A binder for this site, on a putative ATP-dependent zinc protease domain-containing protein from Verrucomicrobiota, faces a mixed chemical problem. Exposed strand edges offer backbone hydrogen bonds, greasy side chains need cover, and the surrounding arginines and lysines give up water reluctantly unless something replaces it. All structures and effects here are computed by comparing predicted interfaces, and none is measured.

Target: MKPLTTIGWREWASLPEWDIEIRAKADTGARSSAVDCSSIEELPDNRVRFTMRLSRKTNLNMTLEAPIAMRKHVRSSTGHGRDRLFVETTLRLGGREKKILISLTCRKRMIHRMLLGREALSGDFVVDSSVDHWATPRKRKKSK

Starting 66-residue minibinder: LSPALRRFLRLLRRNGIDFVFEEESDGGYVVTITVEDDDDDDEDIIVRFRRNSNRPRIRAFSVVRQ

Computed backbone of the complex, before any changes:
């Protein structure tokens, strides 16, 4: 049994089933993880097409289709009800690999592309809020 | 280079997005985009292109402004 892995308040998270690696913020105040989407379109057969923002500065986006893993009905303070859709994927971080549920959020201009909530952190990670990139030191790759 | 990778690199070039790329040992490619975020920190975005498939099967990239 592995001990808990210490991570900083933000780390480089690998999502191998999506073939990307992006920065994620550890958000112990949130139950669920989330990614920042520019669009979310529910499809037939319990699937969703979502466009995920990879970069705010460049407006680079990635569009994926996936099964809907979970659905929660959420009401805003203005009384608007809507479904929050979740997809499942593999998180690889700090030598740990686990399936996580990720909420698709189309909120205005999230500062972070991805948030890791308590469901993703519990059982595997302890967050040291005083450091960043502890388990995933900053990487720079040279090109030719 | 695969057609998917060529399309992605063209998209980045057309939009002035700097990148580096390198071949992985399995014949796939890794594209790294480093951008300065709002806090003047560098942010790396890594996108992999596997030799024989994309997972999930439908993955598309775009650069979209309001």
């Amino acid at each position: 049994m592995k001990p808990l892995t210490t991570i900083g308040w933000r780390e480089w998270a690998s999502l191998p089933e999506w073939d990307i690696e992006i920065r994620a913020k550890a958000d112990t105040g949130a139950r669920s993880s989330a990614v920042d989407c520019s669009s979310i379109e529910e499809l037939p057969d319990n699937r969703v097409r979502f466009t995920m923002r990879l970069s705010r500065k460049t407006n680079l986006n990635m569009t994926l289709e996936a099964p809907i893993a979970m659905r929660k009905h959420v009401r805003s303070s203005t009384g608007h009800g809507r479904d929050r859709l979740f997809v499942e994927t593999t998180l690889r971080l700090g030598g740990r690999e686990k399936k996580i549920l990720i909420s698709l959020t189309c909120r205005k201009r999230m500062i972070h592309r991805m948030l890791l909530g308590r469901e993703a952190l519990s059982g595997d990670f302890v967050v040291d809020s005083s450091v960043d990139h502890w388990a995933t030191p900053r990487k720079r790759k040279k090109s030719k | 280079l695969s057609p998917a990778l060529r399309r992605f690199l063209r998209l980045l070039r057309r939009n002035g997005i700097d990148f580096v790329f390198e071949e992985e040992s399995d014949g796939g490619y890794v594209v790294t985009i480093t951008v300065e975020d709002d806090d003047d920190d560098d942010e790396d975005i890594i996108v992999r292109f596997r030799r024989n498939s994309n997972r999930p099967r439908i993955r598309a990239f775009s650069v979209v402004r309001q």

The binder begins with its third strand paired to target D19 and E21, its fourth strand running along target N59 to T63, and an acidic loop facing the basic residues. Each trial makes swaps in the template, the best design so far. Target residues are marked as such, and all others are the binder's.

## Trial 1

D39E, E43V and A60T together produce looser predicted binding than the template. E43 lies against target W12 and R23 and forms a salt bridge with target R113, whereas valine keeps only the tryptophan contact. Loop residue E39 merely grazes the target, and T60 retains alanine's backbone bond to target T63. The lost charge pair is the likeliest cost, though it is not tested alone.

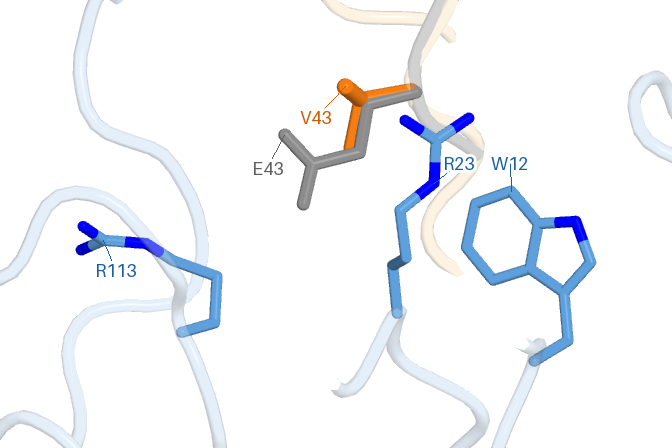
E43V beside target W12, R23 and R113, with the old side chain gray, the new one orange and target residues blue. Dashes in these pictures mark polar contacts in a single prediction; the description keeps to bonds found in a majority of the models.

## Trial 2

The I17T, D42W, V63A variant is dropped, with far worse predicted binding. No reliable pose emerges, so only the old contacts can guide us. I17 rests on target T58, V63 on target N59 and L60, and D42 makes a backbone bond to target R23. Trimming hydrophobic cover while putting a bulky ring in the acidic loop could hurt in either place.

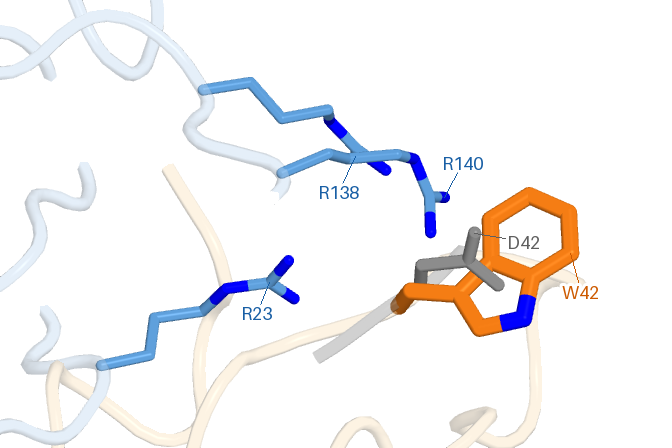
D42W, laid onto the earlier pose, near target R23, R138 and R140.

## Trial 3

Built into the template, V20A, I45V and R50Y loosen predicted binding. V20 is marginal to the interface, and V45 keeps target L54 while losing target S55. Loop residue R50 bonds to the backbone of target P16 and pairs with target D19; tyrosine only leans on that aspartate. Losing arginine's charge and reach may matter most.

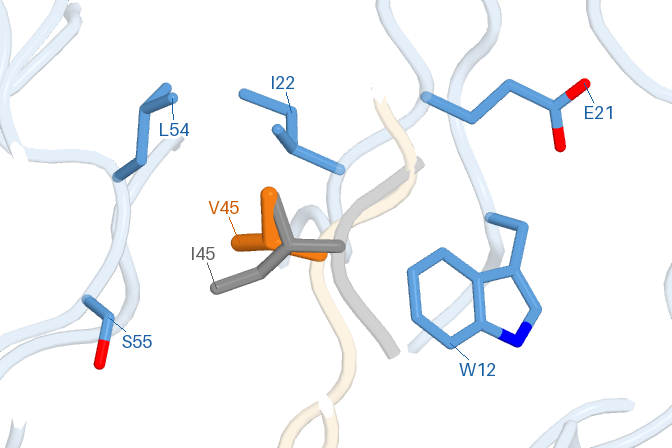
I45V among target W12, E21, I22, L54 and S55.

## Trial 4

The calculations indicate that E36L, E43V and S62T strongly disfavor the complex, which has no dependable pose. In the template, E36 and S62 bond through the backbone to target K57 and N61, respectively, which other side chains could also do. Removing acids beside a basic surface, including the partner of target R113, is a plausible cause.

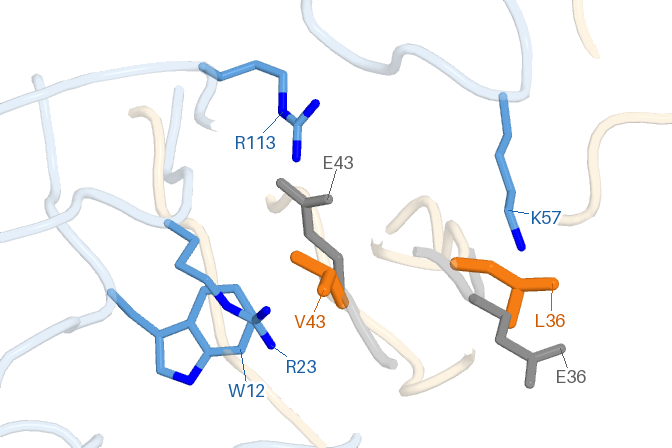
E36L and E43V, laid onto the earlier pose, with target W12, R23, K57 and R113.

## Trial 5

With R59G, S62I and R65Y, the binder's predicted hold is much weaker, and its placement is uncertain. R59, just before the fourth strand, bonds to the backbone of target W18 and covers target M62 and L64. Glycine offers no such side chain and makes the chain floppier. R65 has no steady contact to lose, but the new bulk at 62 or 65 could also contribute.

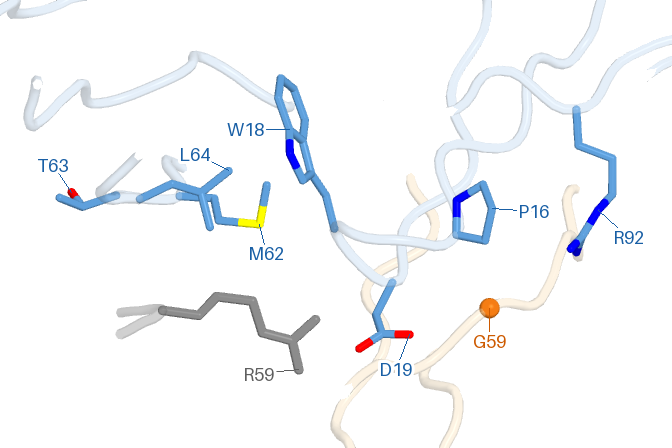
R59G, laid onto the earlier pose, near target W18, D19, M62 and L64.

## Trial 6

For D41R, E43V and R65P, the predicted verdict is strongly destabilizing, with no trustworthy pose. D41 forms salt bridges with target R10 and R138, so arginine puts a like charge where an opposite one sat. Valine again removes the partner of target R113, and proline constrains the tail. The combined loss of negative charge is a reasonable suspect.

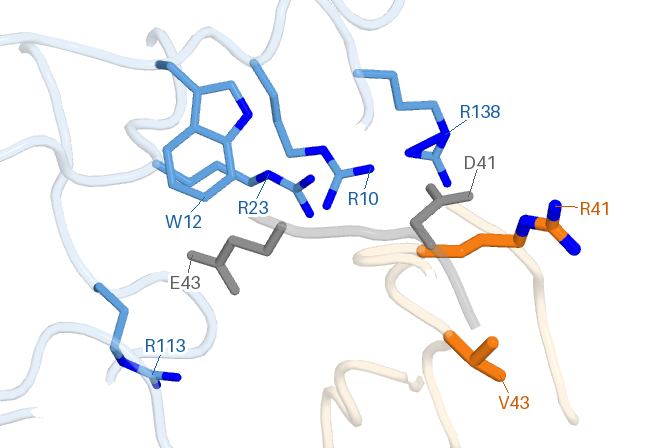
D41R and E43V with target R10, W12, R23, R113 and R138.

## Trial 7

D39E, D44E and A60T produce tighter predicted binding, and all three enter the template. On the third strand, D44 touches target W12; glutamate, one carbon longer, keeps that contact and reaches target R138 for a salt bridge. Nearby, D37 gains a pairing with target K57 and D41 with target R23. E39 has no steady partner, and T60 keeps its backbone bond. Trial 1 shares those two swaps, so the contrasting outcomes point to adding E44, keeping E43, or both.

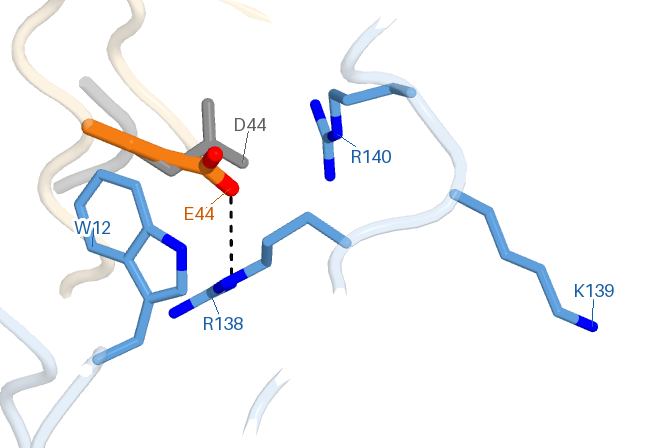
D44E beside target W12, R138, K139 and R140.

## Trial 8

The E36A, I45A, R65K variant is set aside, as it is predicted to bind worse. I45 nestles against target I22, L54 and S55, but alanine reaches only the leucine, probably leaving the patch underfilled. Positions 36 and 65 only brush the target before and after, although D37 and E43 both lose packing against target K57.

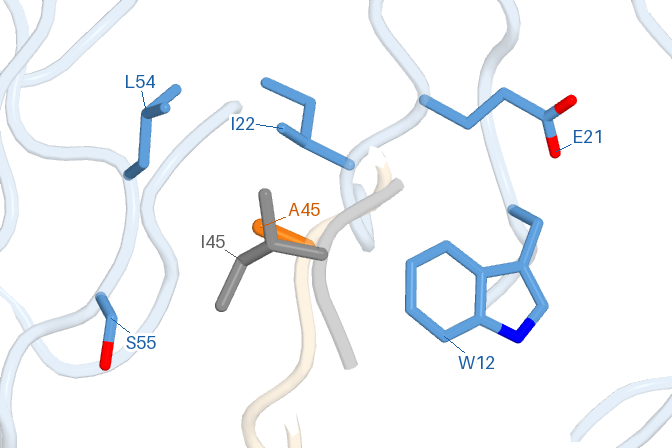
I45A among target W12, E21, I22, L54 and S55.

## Trial 9

Introducing T34W, D37S and I45W greatly loosens predicted binding, leaving no credible pose. Tryptophan may be too large for the space isoleucine fills beside target I22 and L54. Serine also cannot keep D37's salt bridge to target K57, and another large ring replaces T34, which skims target R140. These costs cannot be separated.

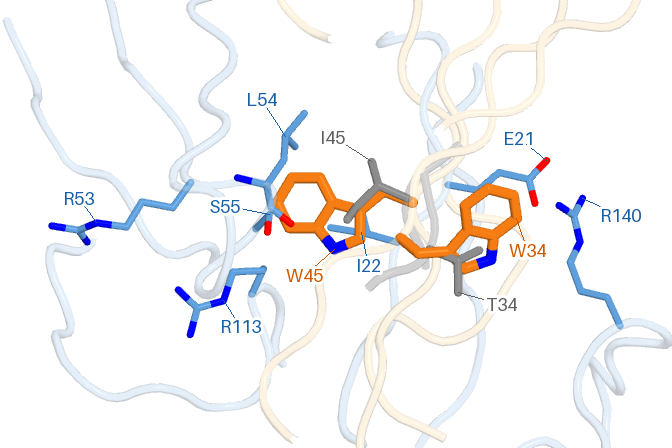
I45W and T34W, laid onto the earlier pose, near target I22, L54, S55 and R140.

## Trial 10

By calculation, R55I, F61Y and R65L disfavor the complex. Y61 covers target L54 and M62 just as phenylalanine does, but its hydroxyl may be unwelcome on that greasy surface. I55 loses arginine's faint contact with target E17 and D19, while L65 still grazes target N59. R59 also shifts from target L64 toward target W18. The contacts offer no clear explanation.

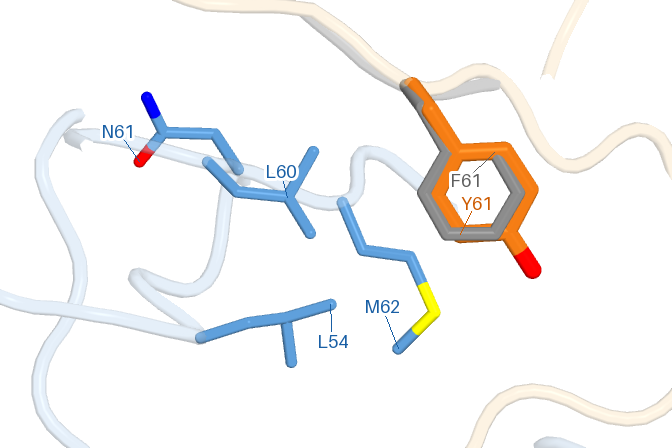
F61Y beside target L54, L60, N61 and M62.

## Trial 11

In the L11A, R55A, S62R variant, the expected hold is far weaker, and no pose is convincing. L11, on the helix, and R55 touch the target only lightly. S62 pairs through its backbone with target N61, and a long cation might disturb that pairing. Shrinking L11 could instead unsettle the binder's own fold.

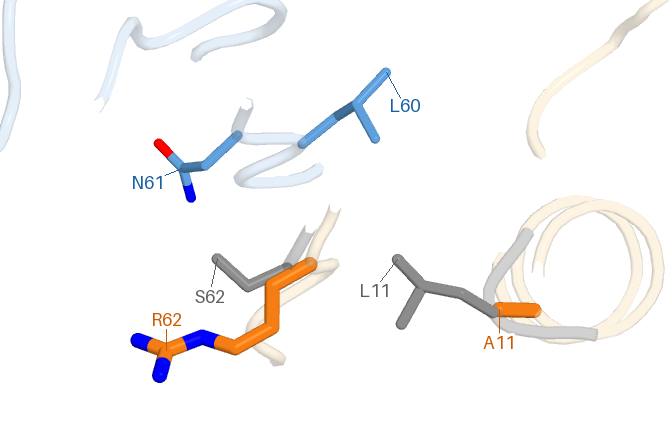
S62R and L11A near target L60 and N61.

## Trial 12

E36Y, E44L and T60V are predicted to be severely destabilizing for binding, and the pose is unresolved. Leucine cannot replace E44's salt bridge to target R138, and tyrosine removes another acid at the interface's fringe. Valine resembles T60 in shape and should permit its backbone bond to target T63, so the lost charges seem the likelier cause.

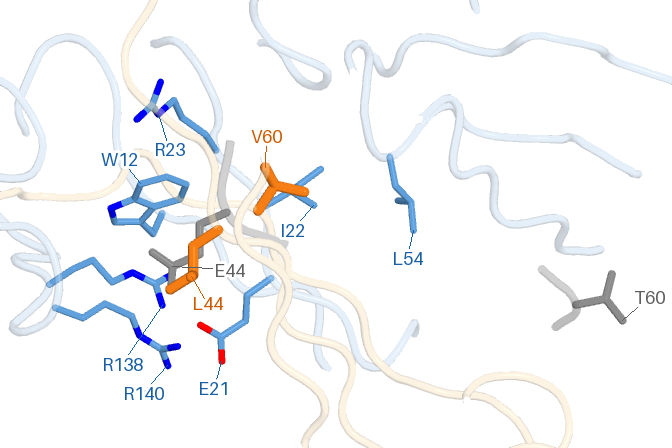
E44L and T60V, laid onto the earlier pose, with target W12, R23, L54 and R138.

## Trial 13

E43W, V47N and Q66A produce much looser predicted binding, without a reliable pose. In this template, E43 hydrogen-bonds to target S55 and the backbone of target R56 and K57, a job tryptophan is poorly suited to. V47N also puts a poor strand former beside target I20, while Q66 has little contact to lose.

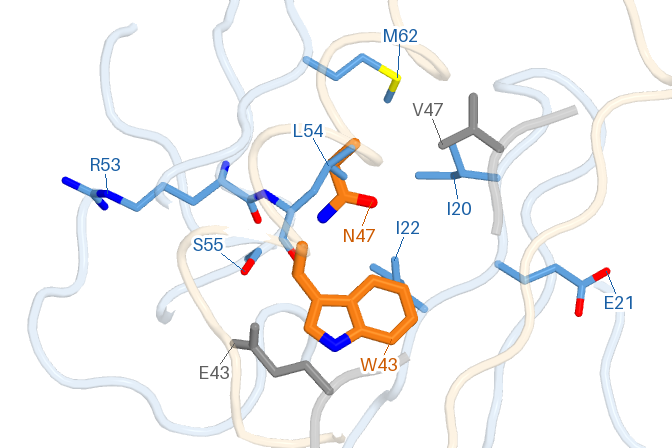
E43W and V47N, laid onto the earlier pose, near target I20, I22, L54 and S55.

## Trial 14

The V35I, D42T, E43F variant is discarded, with far worse computed binding and no settled pose. V35I only modestly enlarges a side chain resting on target K57. D42T removes an acid by target R23, and phenylalanine cannot take over E43's hydrogen bonds. Every hydrophobic replacement at 43 has accompanied a loss, though always alongside other swaps.

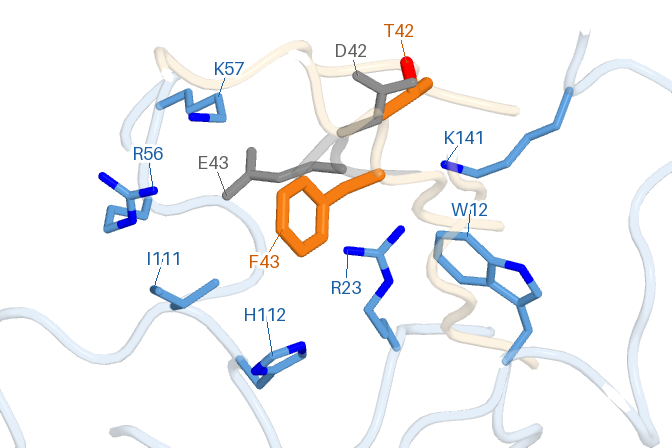
E43F and D42T, laid onto the earlier pose, near target W12, R23, R56 and K57.

## Trial 15

Built into the template, E43D, R57P and S62T tighten predicted binding, and all are carried forward. The shorter D43 leaves target S55 to K57, hydrogen-bonds to target W12 and forms salt bridges with target R23 and R113. E36 takes over the vacated bond to target S55. P57 gives up arginine's bond to the backbone of target E17 but may stiffen its loop. T62 keeps the pairing with target N61, and threonine generally suits strands. The rearranged acids are an appealing explanation, but the credit belongs to the set.

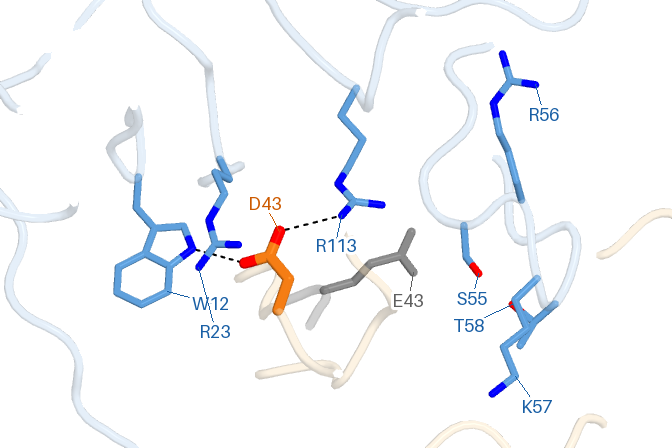
E43D with target W12, R23, S55, K57 and R113.

## Trial 16

The calculations indicate that L5M, E36L and D41R disfavor the complex. E36 now bonds to target S55, R56, K57 and R113, whereas leucine retains only a backbone bond to target K57. D41 has no steady partner in this template; arginine finds target D132 but sits close to the like charge of target R10. Position 5 stays out of contact. Both lost hydrogen bonds and repulsion could contribute.

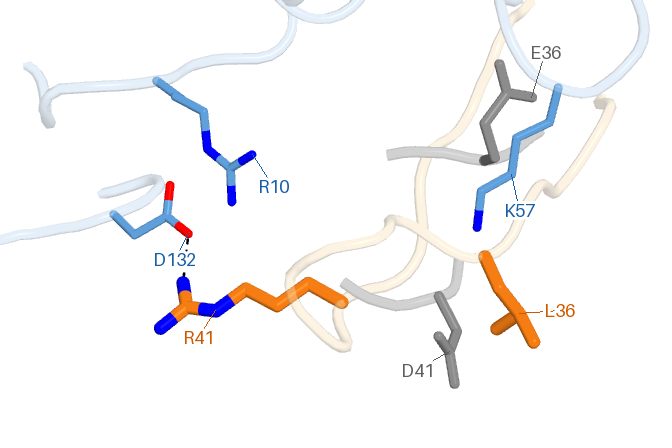
E36L and D41R near target R10, K57 and D132, with the old binder laid onto the new pose.

## Trial 17

With D40G, I45V and Q66N, the predicted hold is about unchanged, so the template stays. V45 keeps isoleucine's contacts with target I20, I22, L54 and R113, and position 66 remains unengaged. Glycine forfeits D40's salt bridges to target R10 and R138 at no evident net cost, perhaps because other acids remain nearby. Valine's tolerance here suggests, without proving, that Trial 3 suffered from its other swaps.

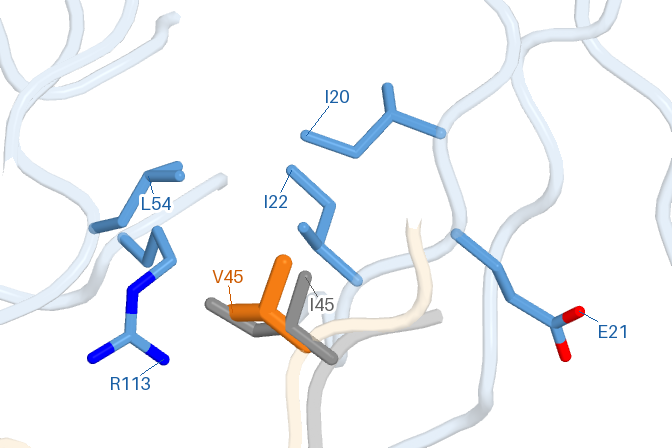
I45V among target I20, E21, I22, L54 and R113.

## The final design

The best design comes from Trial 15 and carries D39E, E43D, D44E, R57P, A60T and S62T. It is predicted to bind far better than the start, with a confidently modelled interface.

Final sequence: LSPALRRFLRLLRRNGIDFVFEEESDGGYVVTITVEDDEDDDDEIIVRFRRNSNRPPIRTFTVVRQ

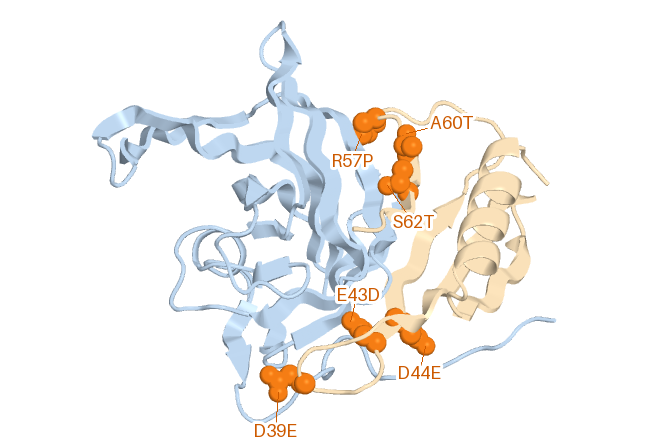
The final complex, with the target pale blue, the binder pale orange and side chains that differ from the start as orange spheres.

The predictions favor a binder that pairs with both target strand edges, through I46 and R48 on one side and T60, T62 and V64 on the other. They favor moderate hydrophobic bulk over the greasy patches: isoleucine or valine at 45, phenylalanine at 61, and L12, I17, I33 and V63 around target L60. Arginines at 50 and 59 supply long reach to the target backbone at P16 to D19.

Toward the basic face, they favor acids, particularly glutamate at 36 and aspartate at 43, supported by the loop from 37 to 40 and perhaps E44. Individual salt bridges shift between models, and not every one appears essential. Since swaps always came in groups, the warnings are provisional: avoid hydrophobic residues at 36, 43 and 44, positive charge at 41, alanine or tryptophan at 45, and bulky side chains at 62.